The target is an archaeal ArsR family transcriptional regulator.

Target sequence: MSKIWSLRPMSLSIVEILEKKGPMTDIDLLKDLRSNFGEVSFRELNRELMKLELAGILRVSRLTKGKRQVELTGKKSIIN

Starting nanobody, numbered sequentially along the chain: EVQLVESGGGVVQPGGSLRLSCAASGFTFSSYSMSWVRQAPGKGPEWVSWISRKGNIKFYADSVKGRFTISRDNSKNTLYLQMNSLRPEDTALYYCARDNVDAGATGYDYSSQGTLVTVSS

Modelled complex:
């Protein structure tokens, strides 16, 4: 079934997930995105995360060995 | 008994402004992100704008960016859409929608009935 709002950006979904669930690993975030969007690659996720981090919306930090955590910064932002 | 009741629609000339309000009841308003959606005659629904639970993050469709402003007042359980520089192509039924509580879900679990905005000379 096609989405009624196919024009909603993936970056919006990333922010929605983080707002509802709080900080989470990039792996868990990808899992949630895939349940809603189907095929999403890590490359696509990293591109969107970089865009949002440059805009100051979220931060990506390294945890232990190979894990990364994604969390909202809490700053006011307007995203297109 | 979740309720979303919008107001503020009407007829306006191109270049004009309108402010839509959406009053929420029957749920904890501050616990939900909210959206405005519109449906032009003969077209499918189009997402317009989204606002986070706290109101600190806002998203807009490219077609309205720079002209529309979403806001909320959680103390009054009210969502707003300020529409400036209106164009004939903004003519649509506008409704507010409560986003699904499940992260990553693609739907709304409740929406208002809609208020008609007509932009014409």
């Amino acid at each position: 079934m096609s989405k009624i709002w196919s024009l909603r950006p993936m970056s919006l979904s990333i922010v929605e997930i983080l707002e509802k669930k709080g900080p989470m690993t990039d792996i868990d975030l990808l899992k949630d995105l895939r349940s809603n969007f189907g095929e999403v690659s890590f490359r696509e996720l990293n591109r969107e995360l970089m865009k949002l981090e440059l805009a100051g919306i979220l931060r990506v930090s390294r945890l232990t060995k190979g894990k990364r955590q994604v969390e909202l910064t809490g700053k006011k932002s307007i995203i297109n | 008994e979740v309720q979303l009741v919008e107001s503020g629609g009407g007829v306006v000339q191109p270049g004009g402004s309108l402010r839509l309000s959406c009053a929420a009841s029957g749920f904890t308003f501050s616990s939900y992100s909210m959206s405005w959606v519109r449906q032009a005659p003969g077209k499918g629904p189009e997402w317009v704008s989204w606002i986070s639970r706290k109101g600190n993050i806002k998203f807009y469709a490219d077609s309205v960016k720079g002209r529309f402003t979403i806001s909320r007042d959680n103390s009054k359980n009210t969502l707003y859409l300020q529409m400036n520089s209106l164009r004939p192509e903004d003519t649509a039924l506008y409704y507010c929608a409560r986003d699904n509580v499940d992260a990553g879900a693609t739907g709304y679990d409740y929406s208002s009935q809609g208020t008609l905005v007509t932009v014409s000379s």

All structures and binding outcomes described here are computed predictions rather than measurements.

## Round 1: positions 50 and 53

The binder receives Trp50→Phe and Arg53→Glu. Trp50 rests against target Leu12, Val15 and Glu16, while Arg53 contacts target Glu19 and Lys20 and hydrogen-bonds to Glu19 through its backbone. Predicted binding with these substitutions worsens, so the starting design remains the incumbent. Phe50 keeps the same neighbours, and Glu53 forms a salt bridge with Lys20 but brings a negative charge close to Glu19. That repulsion, or the smaller ring, may be responsible.

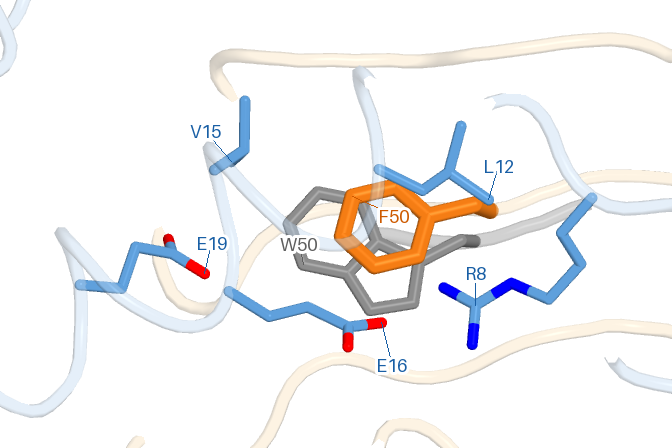
Trp50→Phe beside target Leu12, Val15 and Glu16, with the old side chain gray, the new one orange and target residues blue. Throughout, dashed lines are the polar contacts of just the one model drawn; some don't hold up in repeat predictions, and the text doesn't count them.

## Round 2: positions 53 and 102

Arg53→Ser shortens the residue facing target Glu19 and Lys20, and Asp102→Ile replaces one that grazes Lys20. Under this variant, interaction with the target is predicted to be essentially unaffected, and the incumbent stays. Ser53 bonds to Glu19 through both backbone and side chain, perhaps offsetting the lost packing, while Ile102 finds no lasting partner.

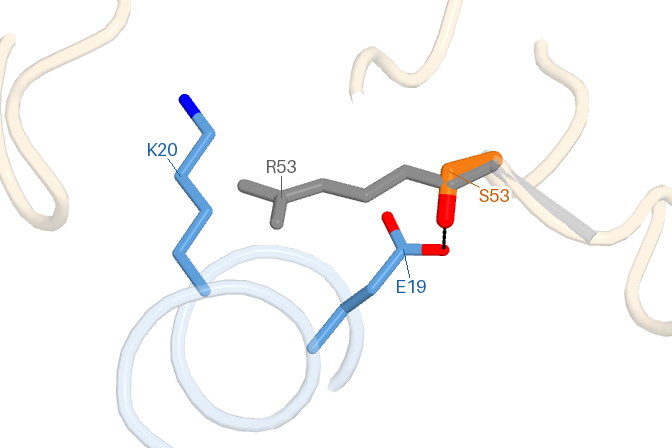
Arg53→Ser beside target Glu19 and Lys20.

## Round 3: positions 33 and 101

Ser33→Ala and Val101→Thr alter two marginal contacts, the first with target Glu16 and Glu19, the second with Lys20. The pair appears inconsequential for modelled binding and is not kept. Thr101 gains a backbone hydrogen bond to Lys20 and Ala33 stays peripheral, apparently too little change to matter.

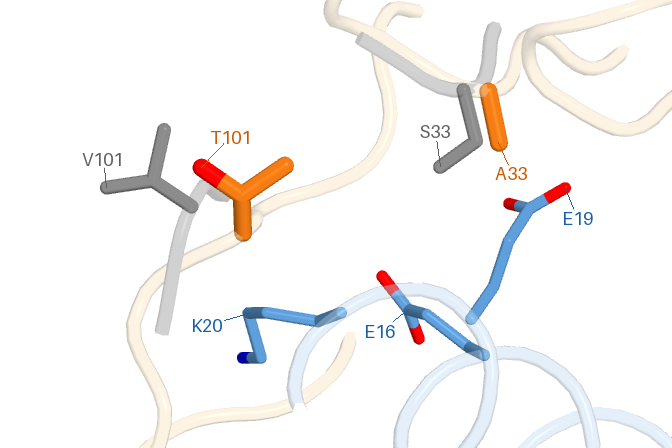
Val101→Thr and Ser33→Ala with target Glu16, Glu19 and Lys20.

## Round 4: positions 52 and 106

Ser52→Tyr enlarges a residue that brushes target Glu19, and Thr106→Ile replaces one lying against target Asn36. When both are made, predicted binding goes down, and the incumbent stands. The variant cannot be placed reliably on the target, so no contacts explain the loss.

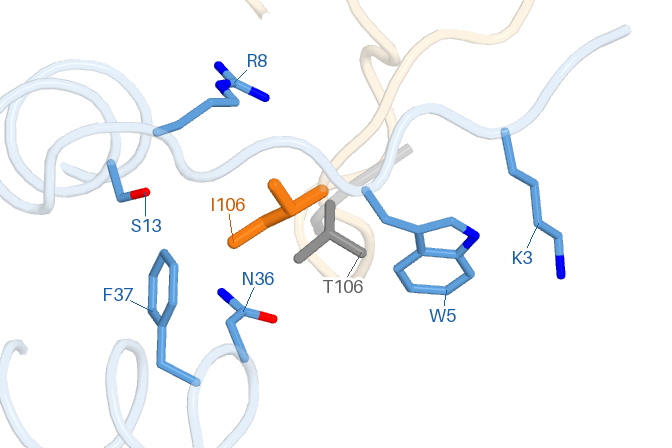
Thr106→Ile with target Trp5, Arg8, Asn36 and Phe37.

## Round 5: positions 58 and 102

Lys58→Ile accompanies Asp102→Tyr. Lys58 pairs its backbone with those of target Ser77 and Ile79 and leans on Ile78, whereas Asp102 scarcely reaches target Lys20. The predicted direction of binding is upward, and this variant becomes the incumbent.

Ile58 preserves the same contacts. Tyr102 lies against target Lys20, Lys21, Asp32 and Asn36, hydrogen-bonding to Lys21 and Asp32, and the backbone of binder residues 100 and 101 now bonds to target Glu16. Tyrosine plausibly anchors this loop, and a β-branched isoleucine may suit the strand-like pairing, but their contributions cannot be separated.

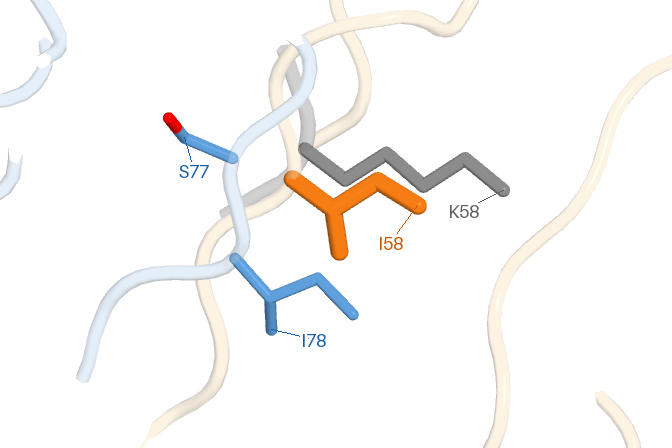
Lys58→Ile beside target Ser77 and Ile78.

## Round 6: positions 99 and 106

Asp99→Lys reverses a charge that, in the incumbent, forms a salt bridge with target Arg8 and sits near Glu16. Thr106→Glu alters a residue now just within reach of Arg8. Swapping these in is expected to leave a much weaker binder, and neither is kept. Lys99 pairs with Glu16 but faces the positive Arg8, the pose shifts, and binder residues 100 and 101 lose their backbone bonds to Glu16. The charge reversal may dislodge the loop, although Glu106 could contribute.

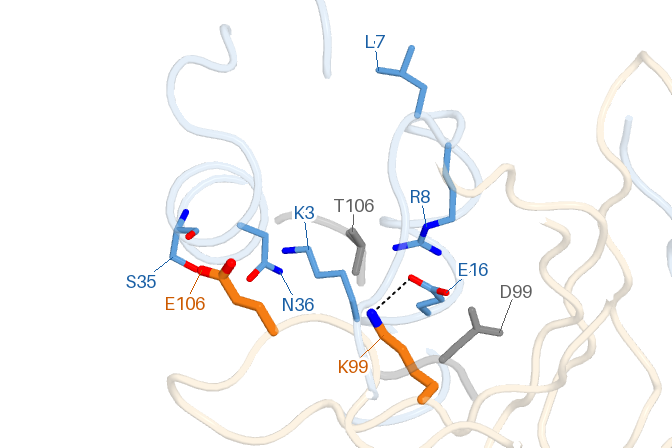
Asp99→Lys and Thr106→Glu with target Arg8, Glu16 and Asn36.

## Round 7: positions 105 and 106

Ala105→Gly trims a residue without a stable partner, and Thr106→Tyr enlarges one that skims target Arg8. Predicted binding with the pair holds, leaving the incumbent in place. Tyr106 reaches target Leu7 and bonds to Arg8 through its backbone. These contacts may be worth little, or the flexibility of glycine may cancel them.

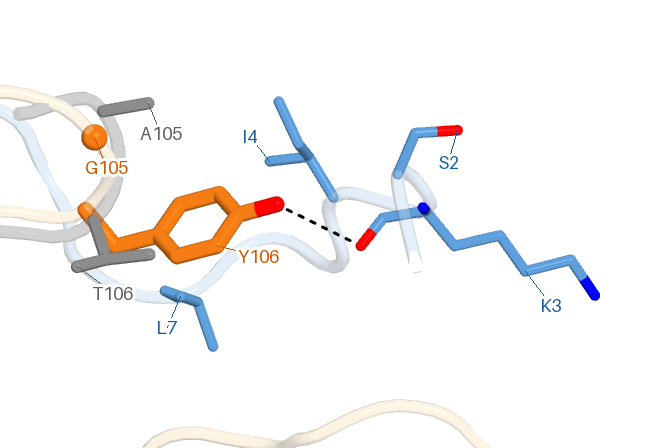
Thr106→Tyr and Ala105→Gly with target Ser2, Lys3, Ile4 and Leu7.

## Round 8: positions 50 and 57

Trp50→Leu and Ile57→Lys change two hydrophobic binder residues, the first touching target Leu12 and Val15, the second Val15 and the target's own Ile57. Under this variant, interaction is predicted to be disfavoured, and it is set aside. Leu50 retains only Leu12, while Lys57 lies along target Ile57 and Leu72 and bonds to the backbone of Thr73 and Lys75. Both leave Val15, suggesting that the new polar bonds do not repay the lost hydrophobic cover.

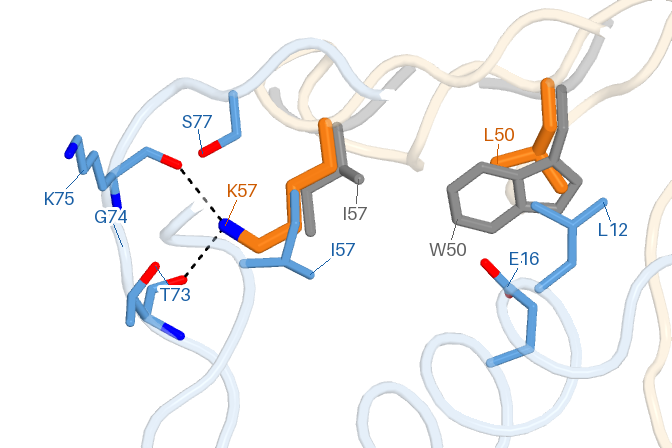
Ile57→Lys and Trp50→Leu with target Leu12, Ile57, Thr73 and Lys75.

## Round 9: positions 56 and 58

Asn56→His and Ile58→Tyr fall in the binder segment whose backbone pairs with target Ser77 and Ile79. Asn56 also touches target Lys76, and Ile58 target Ile78. The combination appears detrimental to computed binding and is dropped. Both new residues make only glancing contact, and binder Tyr60 also loses its hold on Ile78 and Ile79. The bulkier rings probably prise the paired backbones apart.

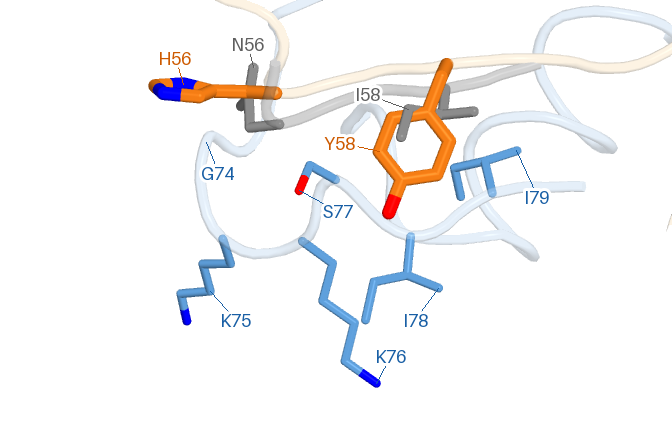
Asn56→His and Ile58→Tyr along target Gly74 to Ile79.

## Round 10: positions 56 and 101

Asn56→Gln lengthens the residue beside target Lys76 and Ser77. Val101→Arg replaces one now nestled among target Ser13, Glu16, Ile17, Lys20 and Phe37. With both made, predicted binding goes down sharply, and the incumbent is retained. Gln56 keeps its backbone pairing but leaves Lys76. Arg101 forms a salt bridge with target Asp32, yet approaches the positive Lys21 and keeps only Ile17 of the former neighbours. A long, charged side chain seems ill suited to this partly hydrophobic pocket.

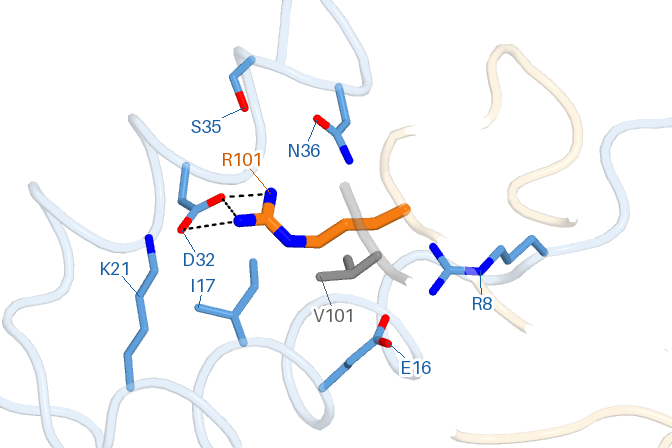
Val101→Arg with target Ile17, Lys21, Asp32 and Asn36.

## Round 11: positions 99 and 100

Asp99→Lys replaces the salt-bridge partner of target Arg8, and Asn100→Arg changes a residue whose backbone bonds to target Glu16. The computed direction of binding is steeply downward, and the variant is discarded. No dependable pose emerges, so repulsion from Arg8 is only a conjecture, though consistent with round 6.

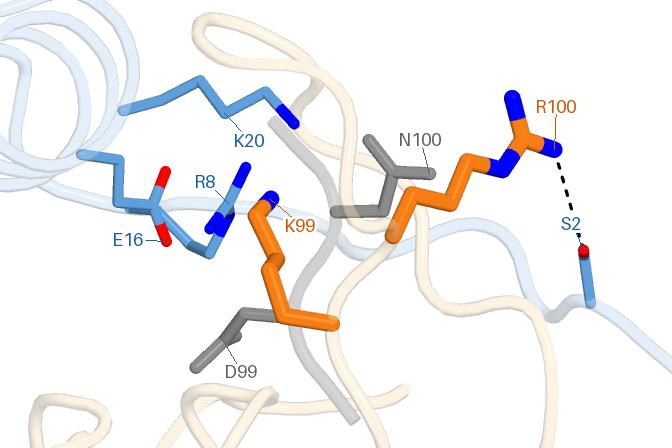
Asp99→Lys and Asn100→Arg with target Arg8, Glu16 and Lys20.

## Round 12: positions 33 and 105

Ser33→Asn extends a residue at the fringe of target Glu16 and Glu19, and Ala105→Leu one with no persistent contact. Swapping them in is predicted to leave an about equally good binder, so the incumbent stays. Asn33 hydrogen-bonds to Glu19 and Leu105 meets target Trp5. Losses may balance these gains, since binder Arg53 no longer rests on Glu19 and binder Asn100 loses its bond to Glu16.

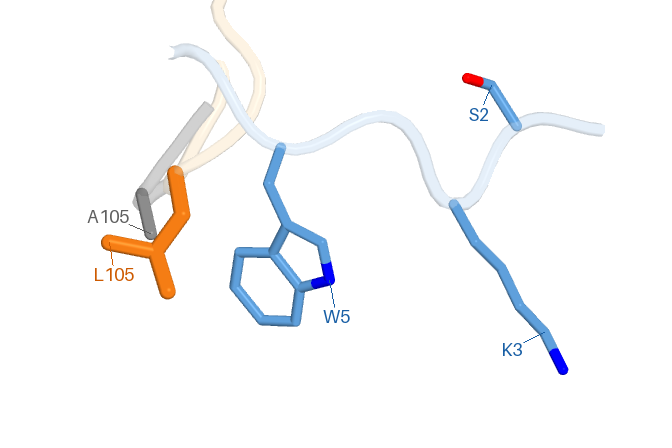
Ala105→Leu with target Ser2, Lys3 and Trp5.

## Round 13: positions 100 and 108

Asn100→Asp adds a charge where the binder backbone bonds to target Glu16, and Tyr108→Phe removes the hydroxyl from a ring lying on target Arg8. Modelled binding with these substitutions holds, and they are not adopted. Asp100 forms a salt bridge with target Lys20, but binder residues 100 and 101 lose their backbone bonds to Glu16, possibly an even trade. Phe108 still covers Arg8.

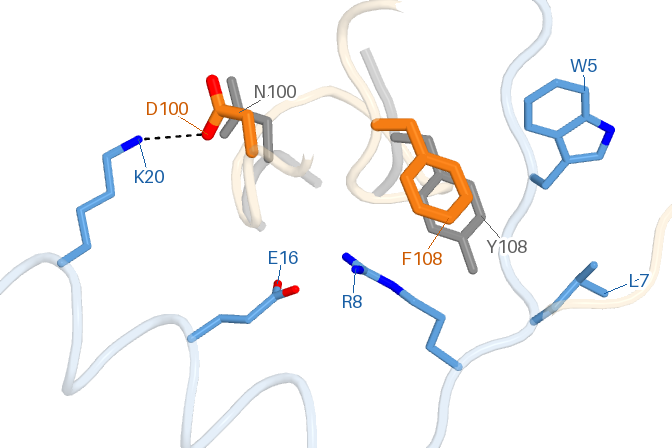
Tyr108→Phe and Asn100→Asp with target Arg8, Glu16 and Lys20.

## Round 14: positions 101 and 105

Val101→Phe enlarges the residue among target Ser13, Glu16, Ile17, Lys20 and Phe37, while Ala105→Pro replaces one that makes no regular contact. Under this variant, interaction is predicted to be favoured, and it becomes the incumbent.

Phe101 gives up Lys20 but keeps the other neighbours and extends to target Asp32 and Asn36, with backbone bonds to both Glu16 and Asn36. Pro105 only brushes target Trp5 and Asn36. The ring probably fills the pocket more completely and proline may stiffen the loop, though neither effect is isolated.

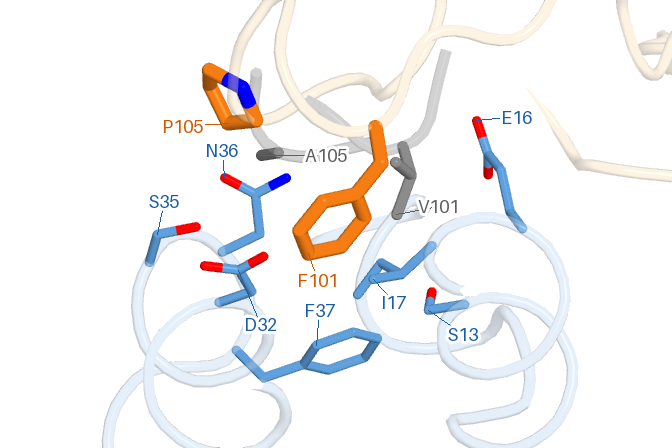
Val101→Phe and Ala105→Pro with target Ser13, Ile17, Asn36 and Phe37.

## Round 15: positions 101 and 102

Phe101→His makes the ring in that pocket polar. Tyr102→Phe changes a residue that touches target Ile17, Lys20 and Lys21 and hydrogen-bonds to Asp32. The pair appears detrimental to predicted binding and is not carried forward. His101 stays in the pocket and adds bonds to target Ser13 and the Asp32 backbone, whereas Phe102 loses Asp32. The cost of burying a polar ring, the missing hydroxyl, or both may outweigh the added bonds.

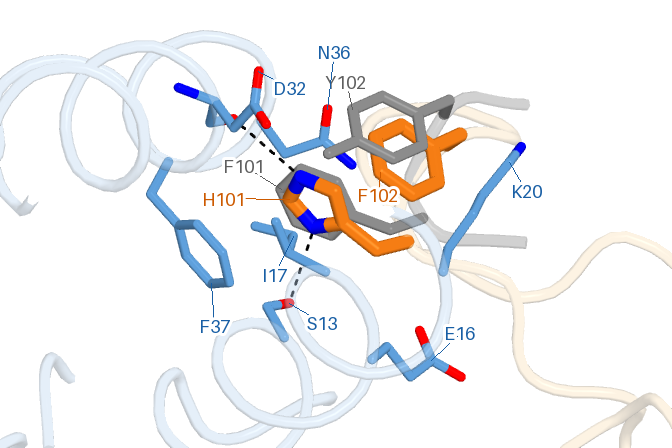
Phe101→His and Tyr102→Phe with target Ser13, Ile17, Lys20 and Asp32.

## Round 16: positions 58 and 101

Ile58→Lys and Phe101→Val restore two starting residues, one alongside target Ser77 to Ile79, the other in the pocket lined by target Ile17 and Phe37. If both are made, expected binding goes down, so the incumbent remains. Lys58 reproduces the contacts of isoleucine, while Val101 regains target Lys20 but loses Asp32 and Asn36. Poorer filling of the pocket is a likely cause, without excluding a role for position 58.

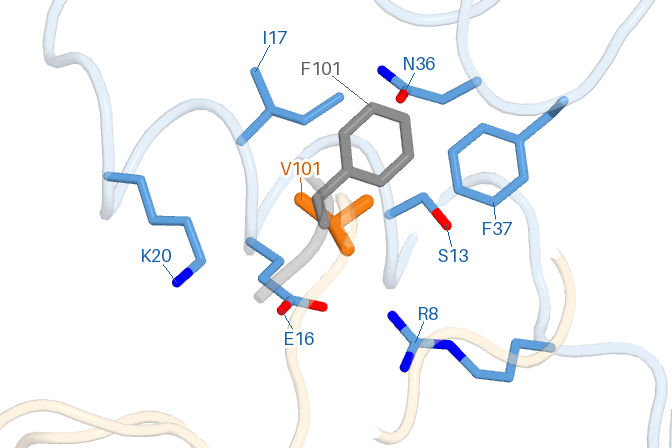
Phe101→Val with target Ile17, Lys20, Asn36 and Phe37.

## Round 17: positions 33 and 53

Ser33→Tyr enlarges a residue that hardly meets target Glu16 and Glu19. Arg53→Ser replaces one that now holds Glu19 through packing, hydrogen bonds and a salt bridge. The predicted direction of binding is strongly downward, and both are rejected. Tyr33 presses on the two glutamates, while Ser53 loses stable contact. Because Ser53 is tolerated in round 2, crowding by tyrosine or the altered background may explain the difference.

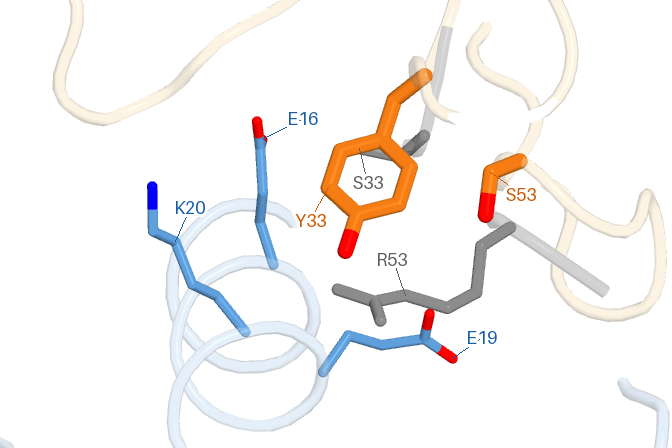
Ser33→Tyr and Arg53→Ser with target Glu16, Glu19 and Lys20.

## Round 18: positions 53 and 107

Arg53→Ile replaces the same partner of target Glu19, and Gly107→Pro a residue in faint contact with target Arg8 and Glu16. Swapping these in is predicted to leave a stronger binder, which becomes the incumbent. Ile53 forgoes the salt bridge but keeps the packing and its backbone bond to Glu19, and the backbone of binder Lys54 joins in. Pro107 settles against Arg8. Better backbone placement around Glu19 and a more rigid loop at 107 could each contribute.

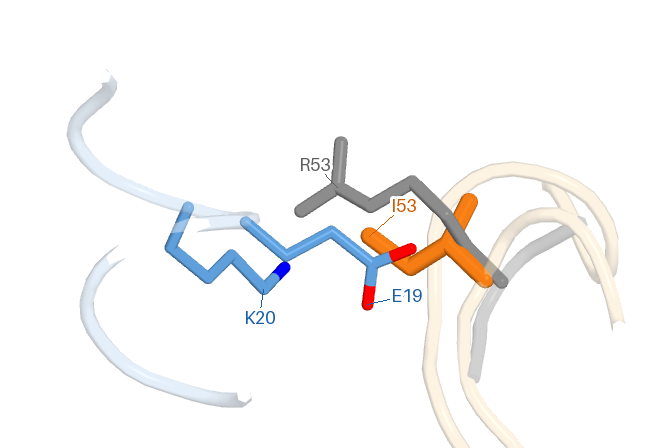
Arg53→Ile beside target Glu19 and Lys20.

## Round 19: positions 53 and 100

Ile53→Arg returns arginine to the contact with target Glu19, and Asn100→Ser shortens a residue now only grazing target Glu16. Predicted binding with the pair worsens greatly, and the incumbent stands. Arg53 recovers its salt bridge and the Ser100 backbone bonds to target Lys20. However, binder residues 53 and 54 lose their backbone bonds to Glu19, and binder Phe101 loses its bond to Glu16 and its contact with target Ser13. These losses suggest that both loops sit less well.

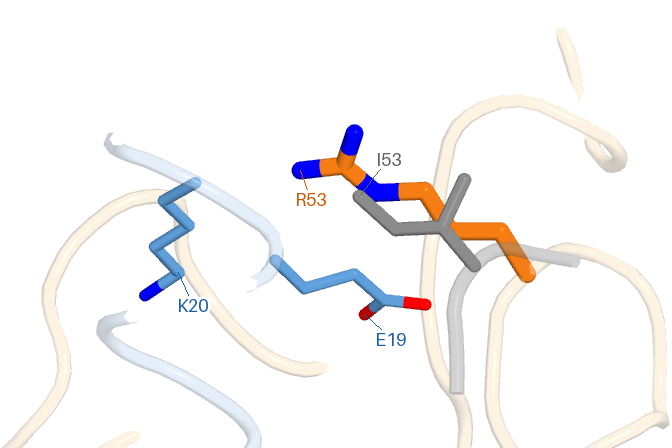
Ile53→Arg beside target Glu19 and Lys20.

## The final design and the target's preferences

The best design is that of round 18, carrying Arg53→Ile, Lys58→Ile, Val101→Phe, Asp102→Tyr, Ala105→Pro and Gly107→Pro. It is predicted to bind far better than the starting nanobody, with moderate confidence in the modelled interface.

Final sequence: EVQLVESGGGVVQPGGSLRLSCAASGFTFSSYSMSWVRQAPGKGPEWVSWISIKGNIIFYADSVKGRFTISRDNSKNTLYLQMNSLRPEDTALYYCARDNFYAGPTPYDYSSQGTLVTVSS

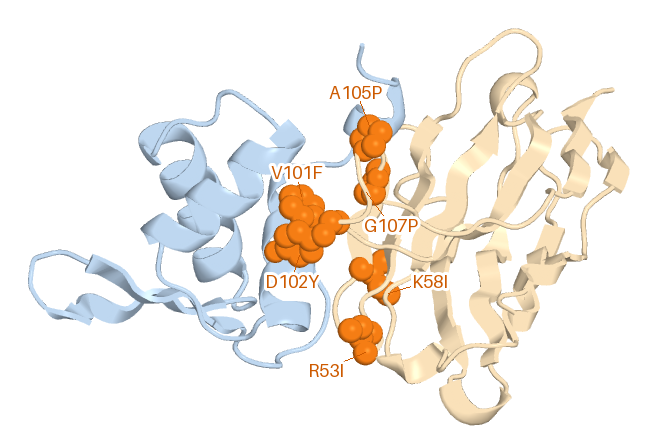
The final complex, with the target pale blue, the binder pale orange and side chains that differ from the start as orange spheres.

The predictions favour a binder that covers target Leu12 and Val15 with large hydrophobic side chains, here Trp47, Trp50, Ile57 and Phe59. They also favour a nonpolar ring at binder position 101, between target Ile17 and Phe37, a tyrosine at 102 reaching target Asp32, and an acidic residue at 99 opposite target Arg8. Isoleucine at 58 and prolines at 105 and 107 accompany predicted gains, although residues 58 and 105 have no firm contact in the final model. Since substitutions come in pairs, each individual preference is an inference.

Backbone hydrogen bonds also appear important, from binder residues 53 and 54 to target Glu19, from 56 to target Ser77, and from 101 to target Glu16 and Asn36. Isoleucine at 53 and the compact asparagine at 56 accommodate them. The predictions disfavour variants with positive charge at binder positions 57, 99 or 101, a smaller residue at 50, or bulky rings at 33, 52, 56 or 58, and they give no reward for a new salt bridge that comes at the expense of packing and backbone bonds.